Biochemist: The target is an HU family DNA-binding protein from Alphaproteobacteria.

Its sequence is: MANTFSKLELASAISDKQEISQASANELVQAVLGTIMEEVKNGKEVRLMGFGTFSKAHRKATTGRNPSTGESIKISASNRPKFKAGKGFKDLLN

The starting minibinder is: SSSDDEDEEELASTIEFFKALLKKFENIFKNDPGGANKAMLALVSAMIAILEAELKGGKLSPEIKKRIETLIAEMKALAAELKKQIEKEKS

The predicted pose of the binder on its target:
């Protein structure tokens, strides 16, 4: 808690600053996060000027070797979320 | 980068993301027009701040800068309209 800033704290800050209810602020936070995840799931890059880019990194299915048995093993294709900070964000931290 | 096309794509992506949020906010607040105006103003204000920061910090082509300036002007007009609606609702 001392070194973190939670989603609840973010919603509270928005509620106070924008003079909207806590419930409404929670909905806005969920809408932002949900939209990013939904677009990335659909294969889009969410490029936010001055902040960064959210995307999906794809690892192809591949074949490895079990070092214990020498047998081929299939390593399944997978997707993972990726964030690349933009210049504006990097500059802000320095 | 030296690519104006890459900067244009980043700007377009940012705009489309905010448009998608505006639509979601409309639905979230369909039964709370006062809350809708405040939420919309918050989003528009954040967009203006992001765009203004890009004008100050970025090495953008004159064409991209002008498009951002035009967008900021449009967003400021929308913000002014939202502020009027919010003030009218306080009566």
């Amino acid at each position: 808690m001392a070194n973190t800033f939670s989603k609840l704290e973010l919603a509270s800050a928005i509620s106070d600053k924008q003079e909207i209810s806590q419930a409404s602020a929670n909905e806005l936070v969920q809408a932002v996060l949900g939209t990013i995840m939904e677009e990335v799931k659909n294969g889009k890059e969410v490029r936010l000027m001055g902040f960064g880019t959210f995307s999906k990194a794809h690892r192809k299915a591949t074949t490895g070797r079990n070092p214990s048995t020498g047998e081929s093993i299939k390593i399944s294709a997978s997707n993972r979320p990726k964030f690349k900070a933009g210049k504006g964000f990097k500059d802000l931290l320095n | 980068s030296s690519s104006d096309d890459e900067d244009e794509e980043e700007l377009a992506s940012t705009i489309e993301f905010f448009k998608a949020l505006l639509k979601k906010f409309e639905n979230i607040f369909k039964n709370d027009p006062g809350g809708a105006n405040k939420a919309m103003l918050a989003l528009v204000s954040a967009m203006i701040a992001i765009l203004e920061a890009e004008l100050k910090g970025g090495k953008l082509s004159p064409e991209i800068k002008k498009r951002i300036e035009t967008l900021i002007a449009e967003m400021k007009a929308l913000a002014a309209e939202l502020k009027k609606q919010i003030e009218k609702e306080k009566s």

Structural biologist: All structures and binding effects we discuss are computed predictions, not experimental results.

Biochemist: The first design combines A42K in the binder's helix 2 with I68M in helix 3. A42 rests against target Q18, and I68 grazes target M49. What happens?

Structural biologist: The pair is predicted to weaken binding greatly, so the starting design remains the incumbent, our best so far. No reliable bound arrangement emerges. Lysine may crowd the surface near target Q18, but neither change is tested alone.

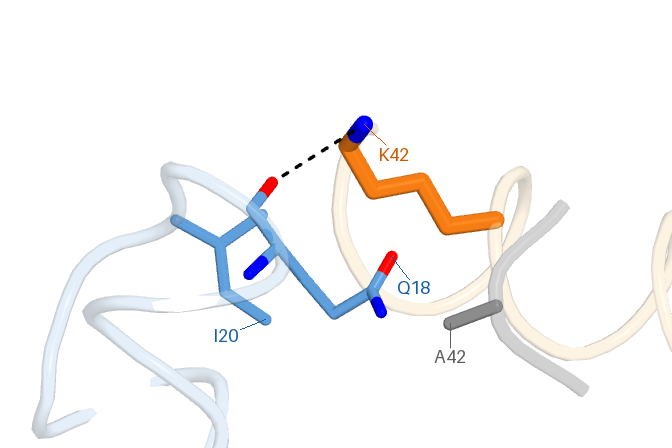
Binder change A42K, with the old side chain gray, the new one orange, and target Q18 and I20 blue. Here and below, any dashes link polar atoms that lie close in one sampled model; the text goes by what most predictions agree on, which may be fewer bonds.

Biochemist: What about I28T in helix 1, where isoleucine brushes target E27 and A31?

Structural biologist: It underperforms in silico and is dropped. Threonine sits against target E27 but no longer reaches the target's A31. That small difference does not clearly explain the result.

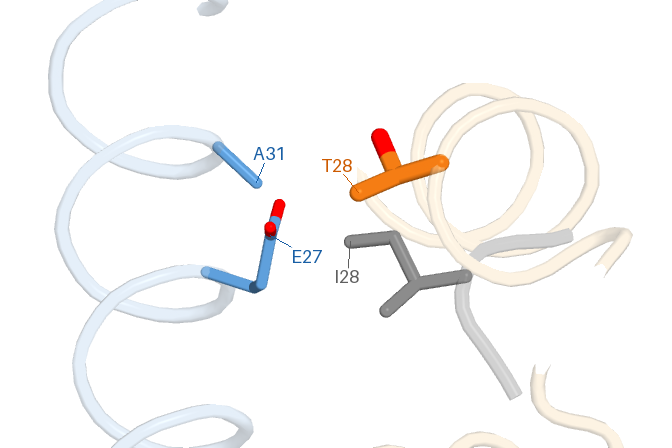
Binder change I28T beside target E27 and A31.

Biochemist: Next come S13N and T14Y in helix 1. S13 lies against target R47 and hydrogen-bonds to its backbone. T14 bonds to the backbones of target R47 and M49 and touches that methionine.

Structural biologist: This design falls far behind the incumbent in silico and is discarded. Its placement on the target is uncertain. Small hydroxyl side chains probably suit this close approach to the backbone better than larger ones.

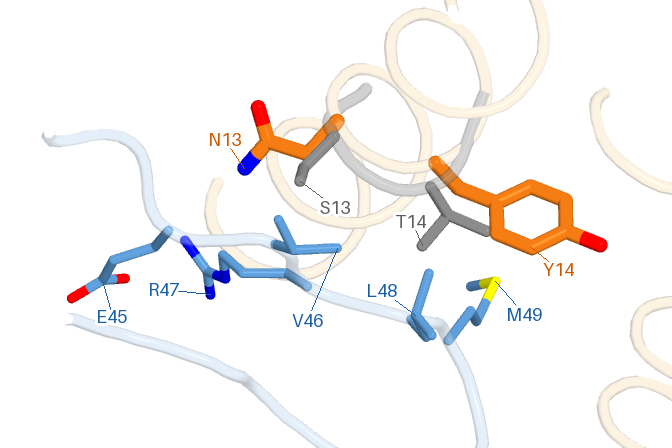
Binder changes S13N and T14Y along target E45 through M49.

Biochemist: And L11R, replacing a helix 1 leucine that leans on target M49?

Structural biologist: Predicted binding weakens sharply, so leucine stays. There is no dependable complex to inspect, but a charged arginine seems a poor partner for nonpolar methionine.

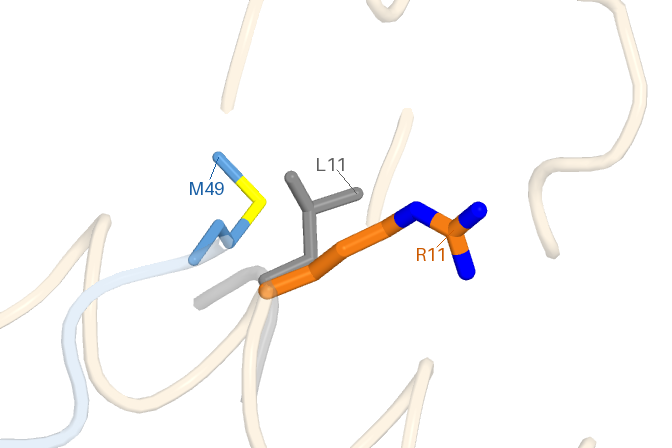
Binder change L11R beside target M49.

Biochemist: How do A20L and F25T fare? In helix 1, A20 just reaches target T35, while F25 covers target L28 and A31.

Structural biologist: Together they are predicted to strengthen binding, and both enter the incumbent. L20 extends across target T35 and E39, while T25 retains only target L28. Leucine's added reach is a plausible reason, although the contributions cannot be separated.

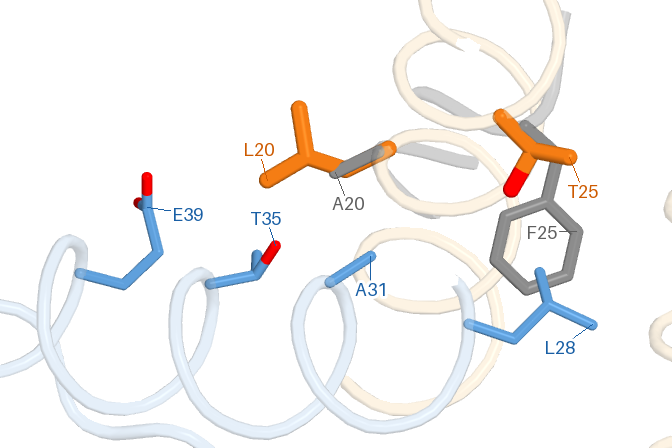
Binder changes A20L and F25T with target L28, A31, T35 and E39.

Biochemist: Now E10L and L11Q. Both original helix 1 residues contact target M49.

Structural biologist: The design underperforms badly in silico, and neither change survives. No convincing binding position is found. Both arginine and glutamine at binder position 11 now accompany large losses, suggesting a need for nonpolar packing, though E10L could also be responsible here.

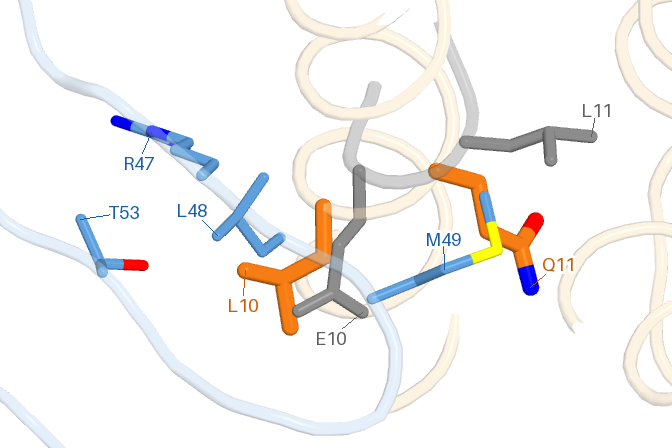
Binder changes E10L and L11Q near target R47, L48 and M49.

Biochemist: Suppose F17R accompanies I68M. F17, in helix 1, nestles among target T35, I36, V46 and L48, and I68 skims target M49.

Structural biologist: Binding is expected to be much weaker, so the incumbent stands. The complex cannot be modelled with confidence. Arginine would put a charge into a largely hydrophobic patch, a likely cost, but I68M may share the blame.

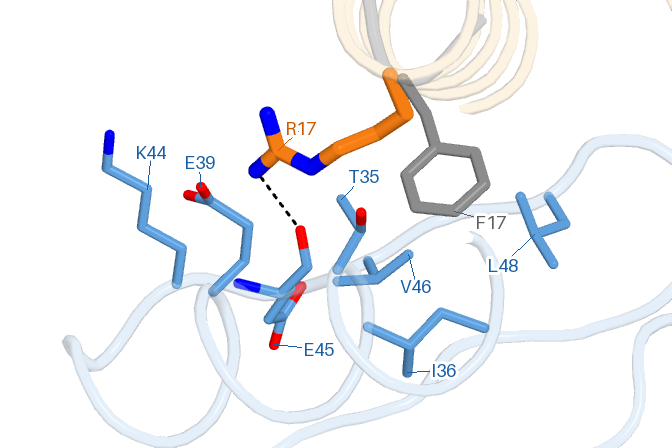
Binder change F17R among target T35, I36, V46 and L48.

Biochemist: Another design has K24R, A46I and L60Y. K24 in helix 1 touches target T35. Neither A46 in helix 2 nor L60 in a loop has a consistent target contact.

Structural biologist: It outperforms the incumbent in silico and replaces it. R24 lies against target A31 and G34, hydrogen-bonds to the target's G34 backbone and T35, and forms a salt bridge with target E38. I46 reaches target Q18, and Y60 meets target M49. Binder A42 also gains target I20, while binder E54 loses its bond to the target's G50 backbone. Larger side chains seem to bridge gaps, but the credit belongs to the set.

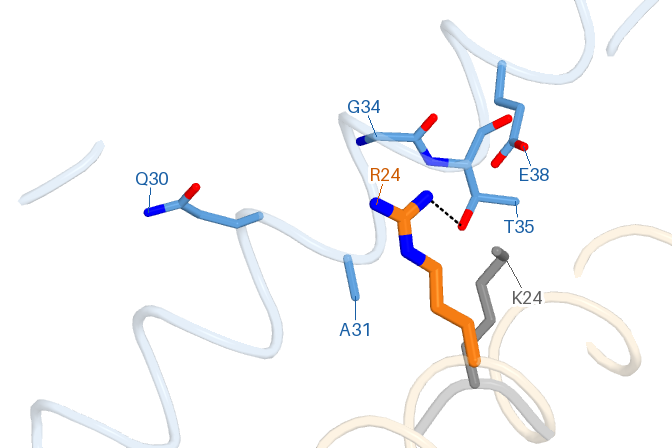
Binder change K24R with target A31, G34, T35 and E38.

Biochemist: What of F17D, L21I and A42P? F17 occupies that hydrophobic patch, nearby L21 contacts target A31 and V32, and A42 touches target Q18 and I20.

Structural biologist: A large loss of binding is predicted, and all three are rejected. With no trustworthy complex, I can only infer why. Aspartate, like arginine, brings charge to a greasy site, and proline may distort helix 2.

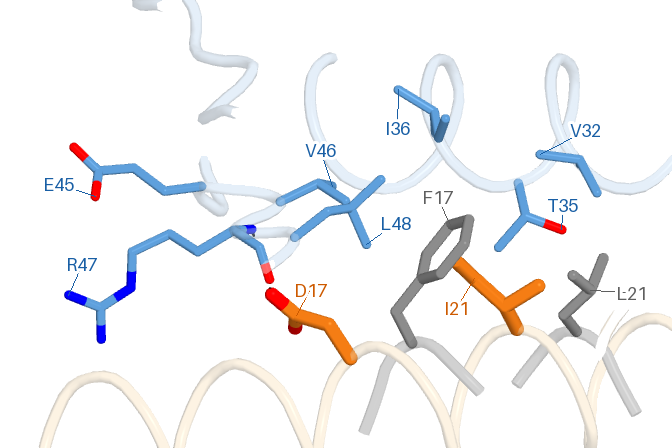
Binder changes F17D and L21I near target V32, I36, V46 and L48.

Biochemist: Then T25L with I46A, restoring the alanine? T25 currently meets target L28, and I46 meets target Q18.

Structural biologist: That underperforms in silico, so T25 and I46 stay. L25 still touches target L28, but A46 loses its contact. Binder L21 gains target T35, while binder I28 and F29 lose target E27 and S24, respectively. The lost packing may explain the decline.

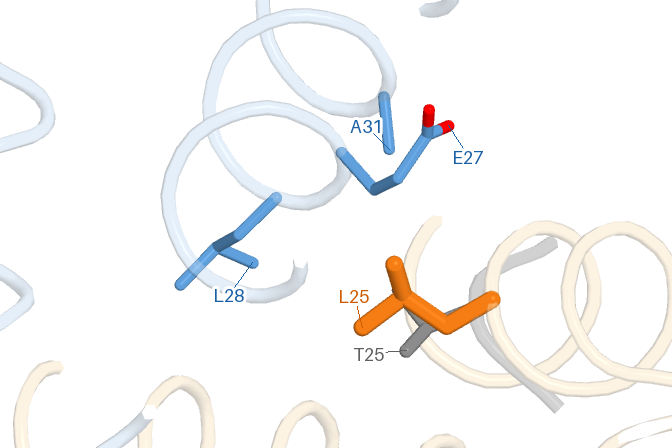
Binder change T25L beside target E27, L28 and A31.

Biochemist: E9 in helix 1 lies against target R47 and forms a salt bridge with it. What does E9F do?

Structural biologist: It is predicted to weaken binding and is left out. The ring still rests on target R47, but packing apparently does not compensate for the missing charge pair in this design.

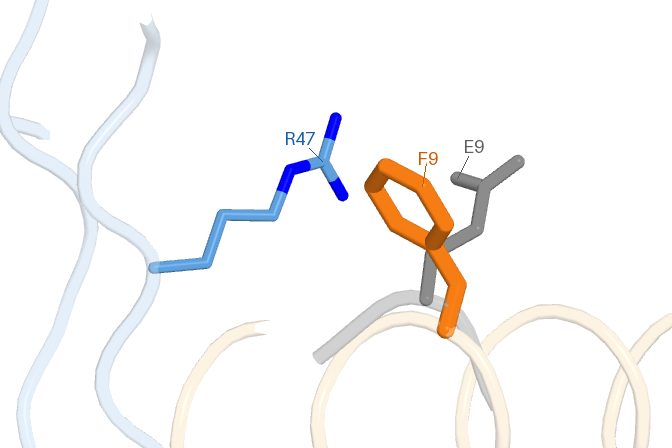
Binder change E9F beside target R47.

Biochemist: And S13N alone, at the serine that touches target R47 and bonds to its backbone?

Structural biologist: Modelled binding weakens, so serine is retained. Asparagine keeps the packing but loses the hydrogen bond, probably because its geometry differs. The loss is milder than with S13N and T14Y together, hinting that tyrosine adds its own penalty.

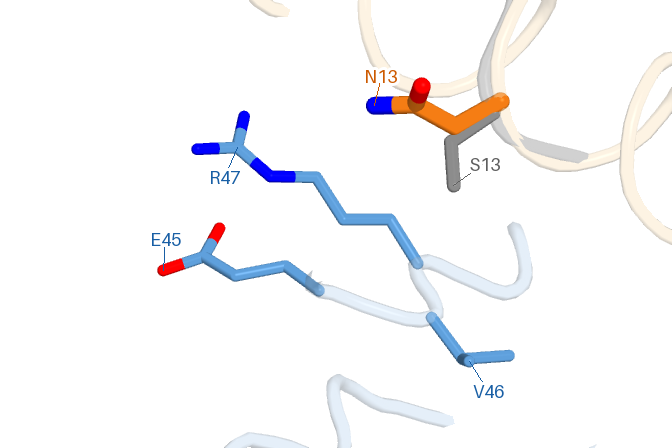
Binder change S13N near target E45, V46 and R47.

Biochemist: G35 in the binder's helix 2 has no regular partner on the target. How does G35E do?

Structural biologist: It outperforms in silico and becomes part of the incumbent. Glutamate hydrogen-bonds to target S21 and S24 and packs against the latter. It likely helps by reaching polar groups that glycine cannot, and it may also steady the helix.

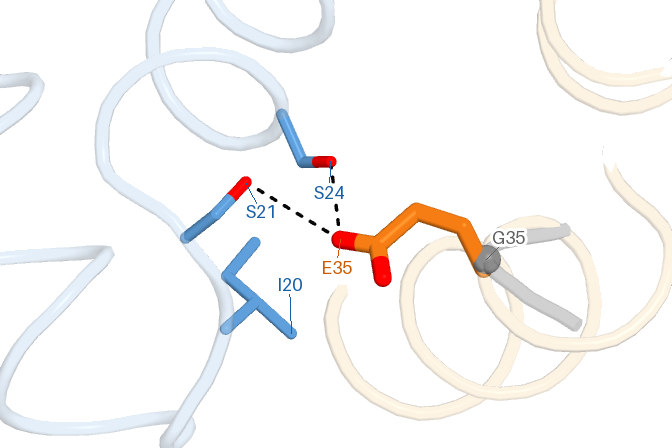
Binder change G35E with target I20, S21 and S24.

Biochemist: E10D and L21V each shorten a helix 1 side chain. E10 contacts target M49, and L21 contacts target A31 and V32.

Structural biologist: The prediction is stronger binding, and both are carried forward. D10 keeps target M49 and adds a salt bridge to target R47. V21 sits on target V32 and T35. Binder F17 also gains target V32, and binder I46 gains target I14. The shorter pair may let the surfaces settle together more closely.

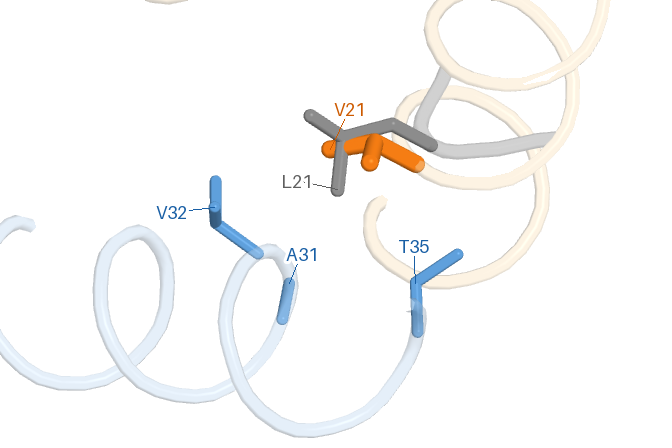
Binder change L21V beside target A31, V32 and T35.

Biochemist: What if I28T is paired with K65R? I28 now rests on target E27, while K65 in helix 3 makes no lasting contact.

Structural biologist: Predicted binding is essentially unchanged, and the incumbent stays. T28 keeps target E27, R65 finds no partner, and binder E9 gains packing against target R47. The earlier penalty for I28T may therefore depend on the surrounding sequence.

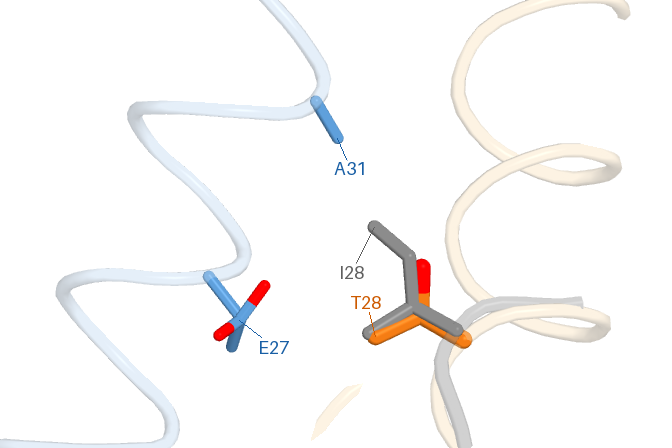
Binder change I28T with target E27 and A31.

Biochemist: S13D puts an acid at the serine that lies against target R47 and bonds to its backbone. What follows?

Structural biologist: The design underperforms in silico and is set aside. Aspartate keeps the packing and gains a salt bridge with target R47, but loses the backbone bond. Taken with S13N, this suggests the hydrogen bond matters more than another charge pair.

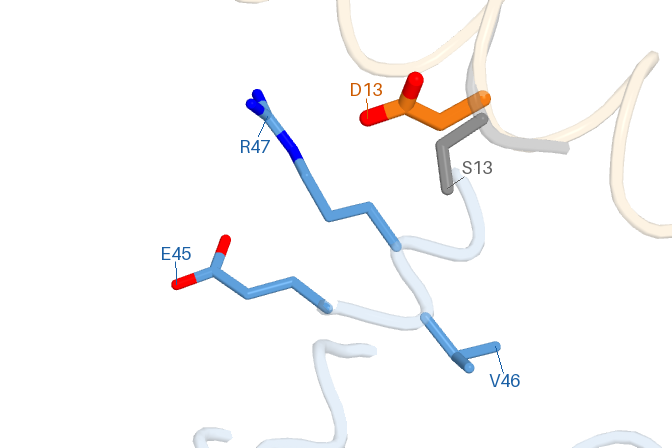
Binder change S13D beside target E45, V46 and R47.

Biochemist: Consider E9R, I28T and A39V. E9 forms a salt bridge with target R47, I28 touches target E27, and A39 in helix 2 grazes target L28.

Structural biologist: They come out about level in silico, and none is adopted. R9 packs against target R47 despite their like charges, T28 keeps target E27, and V39 settles on target L28. Binder T14 and T25 lose packing on target M49 and L28, respectively. Gains may offset losses, or the position 9 salt bridge may be dispensable now that binder D10 supplies one.

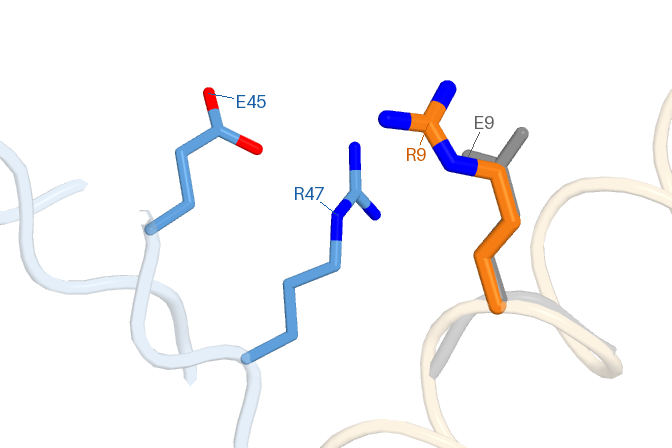
Binder change E9R near target E45 and R47.

Biochemist: How about T14V with K38R? T14 bonds to the target backbone at R47 and M49 and touches the methionine, while K38 in helix 2 brushes target I20.

Structural biologist: They are predicted to weaken binding severely, so the incumbent holds. Valine keeps the packing on target M49 but none of the hydrogen bonds. R38 still only brushes target I20, and binder I46 loses target I14. Valine resembles threonine in size, so the missing hydroxyl is the likeliest cause, though K38R is not ruled out.

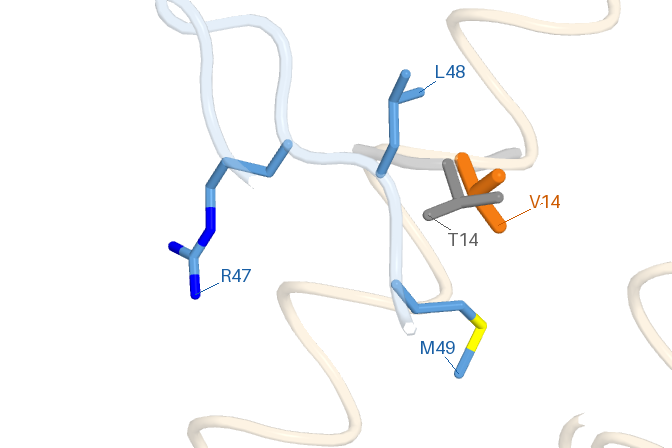
Binder change T14V along target R47, L48 and M49.

Biochemist: And I15V with A39V? I15 in helix 1 has no persistent target contact, and A39 lightly touches target L28.

Structural biologist: Computed binding hardly moves, and neither is kept. V15 remains without a partner, and V39 packs against target L28. Meanwhile binder E9 loses its salt bridge, and binder T14 and I46 lose packing on target M49 and I14, respectively. These effects may cancel.

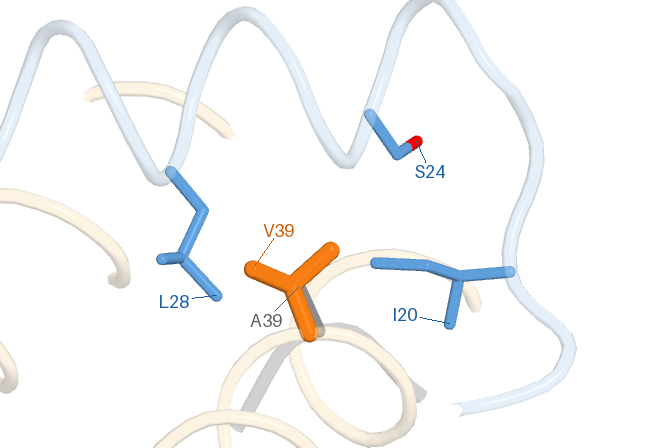
Binder change A39V near target I20, S24 and L28.

Biochemist: Which design is best overall?

Structural biologist: The incumbent carrying E10D, A20L, L21V, K24R, F25T, G35E, A46I and L60Y. It far outperforms the starting design in silico, and its interface is predicted with confidence.

Its sequence is: SSSDDEDEEDLASTIEFFKLVLKRTENIFKNDPGEANKAMLALVSIMIAILEAELKGGKYSPEIKKRIETLIAEMKALAAELKKQIEKEKS

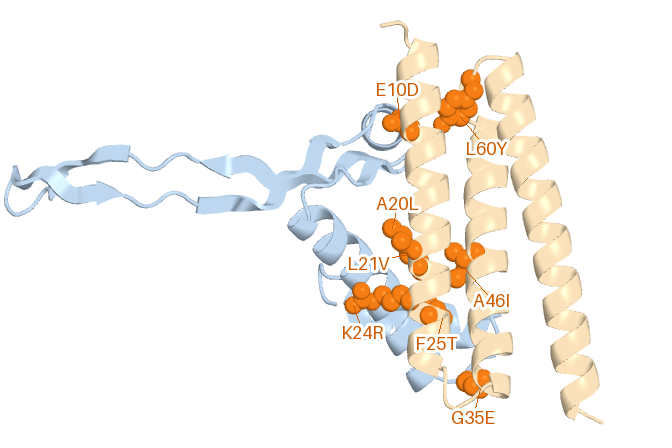
The whole final complex, with the target pale blue, the binder pale orange, and side chains that differ from the start as orange spheres.

Biochemist: So what does this target want from a binder?

Structural biologist: The predictions favor an interface carried by helix 1. Binder S13 and T14 offer small hydroxyl side chains to the target backbone at R47 and M49. Binder F17 fills the hydrophobic patch around target V32, I36, V46 and L48, and binder L11 gives target M49 a nonpolar partner.

Around that core, they favor an acid at binder position 9 or 10 for target R47, nonpolar L20 and V21 against target T35, R24 for target E38, and E35 for target S24. Bulkier I46 and Y60 extend the binder's packing, although most of these peripheral changes are only judged in groups.

They argue against charge at binder position 17, polar replacements at 11, and giving up the backbone hydrogen bonds at 13 or 14, even for a salt bridge. Lysine and proline at binder position 42 are also suspect, though each appears only alongside other changes.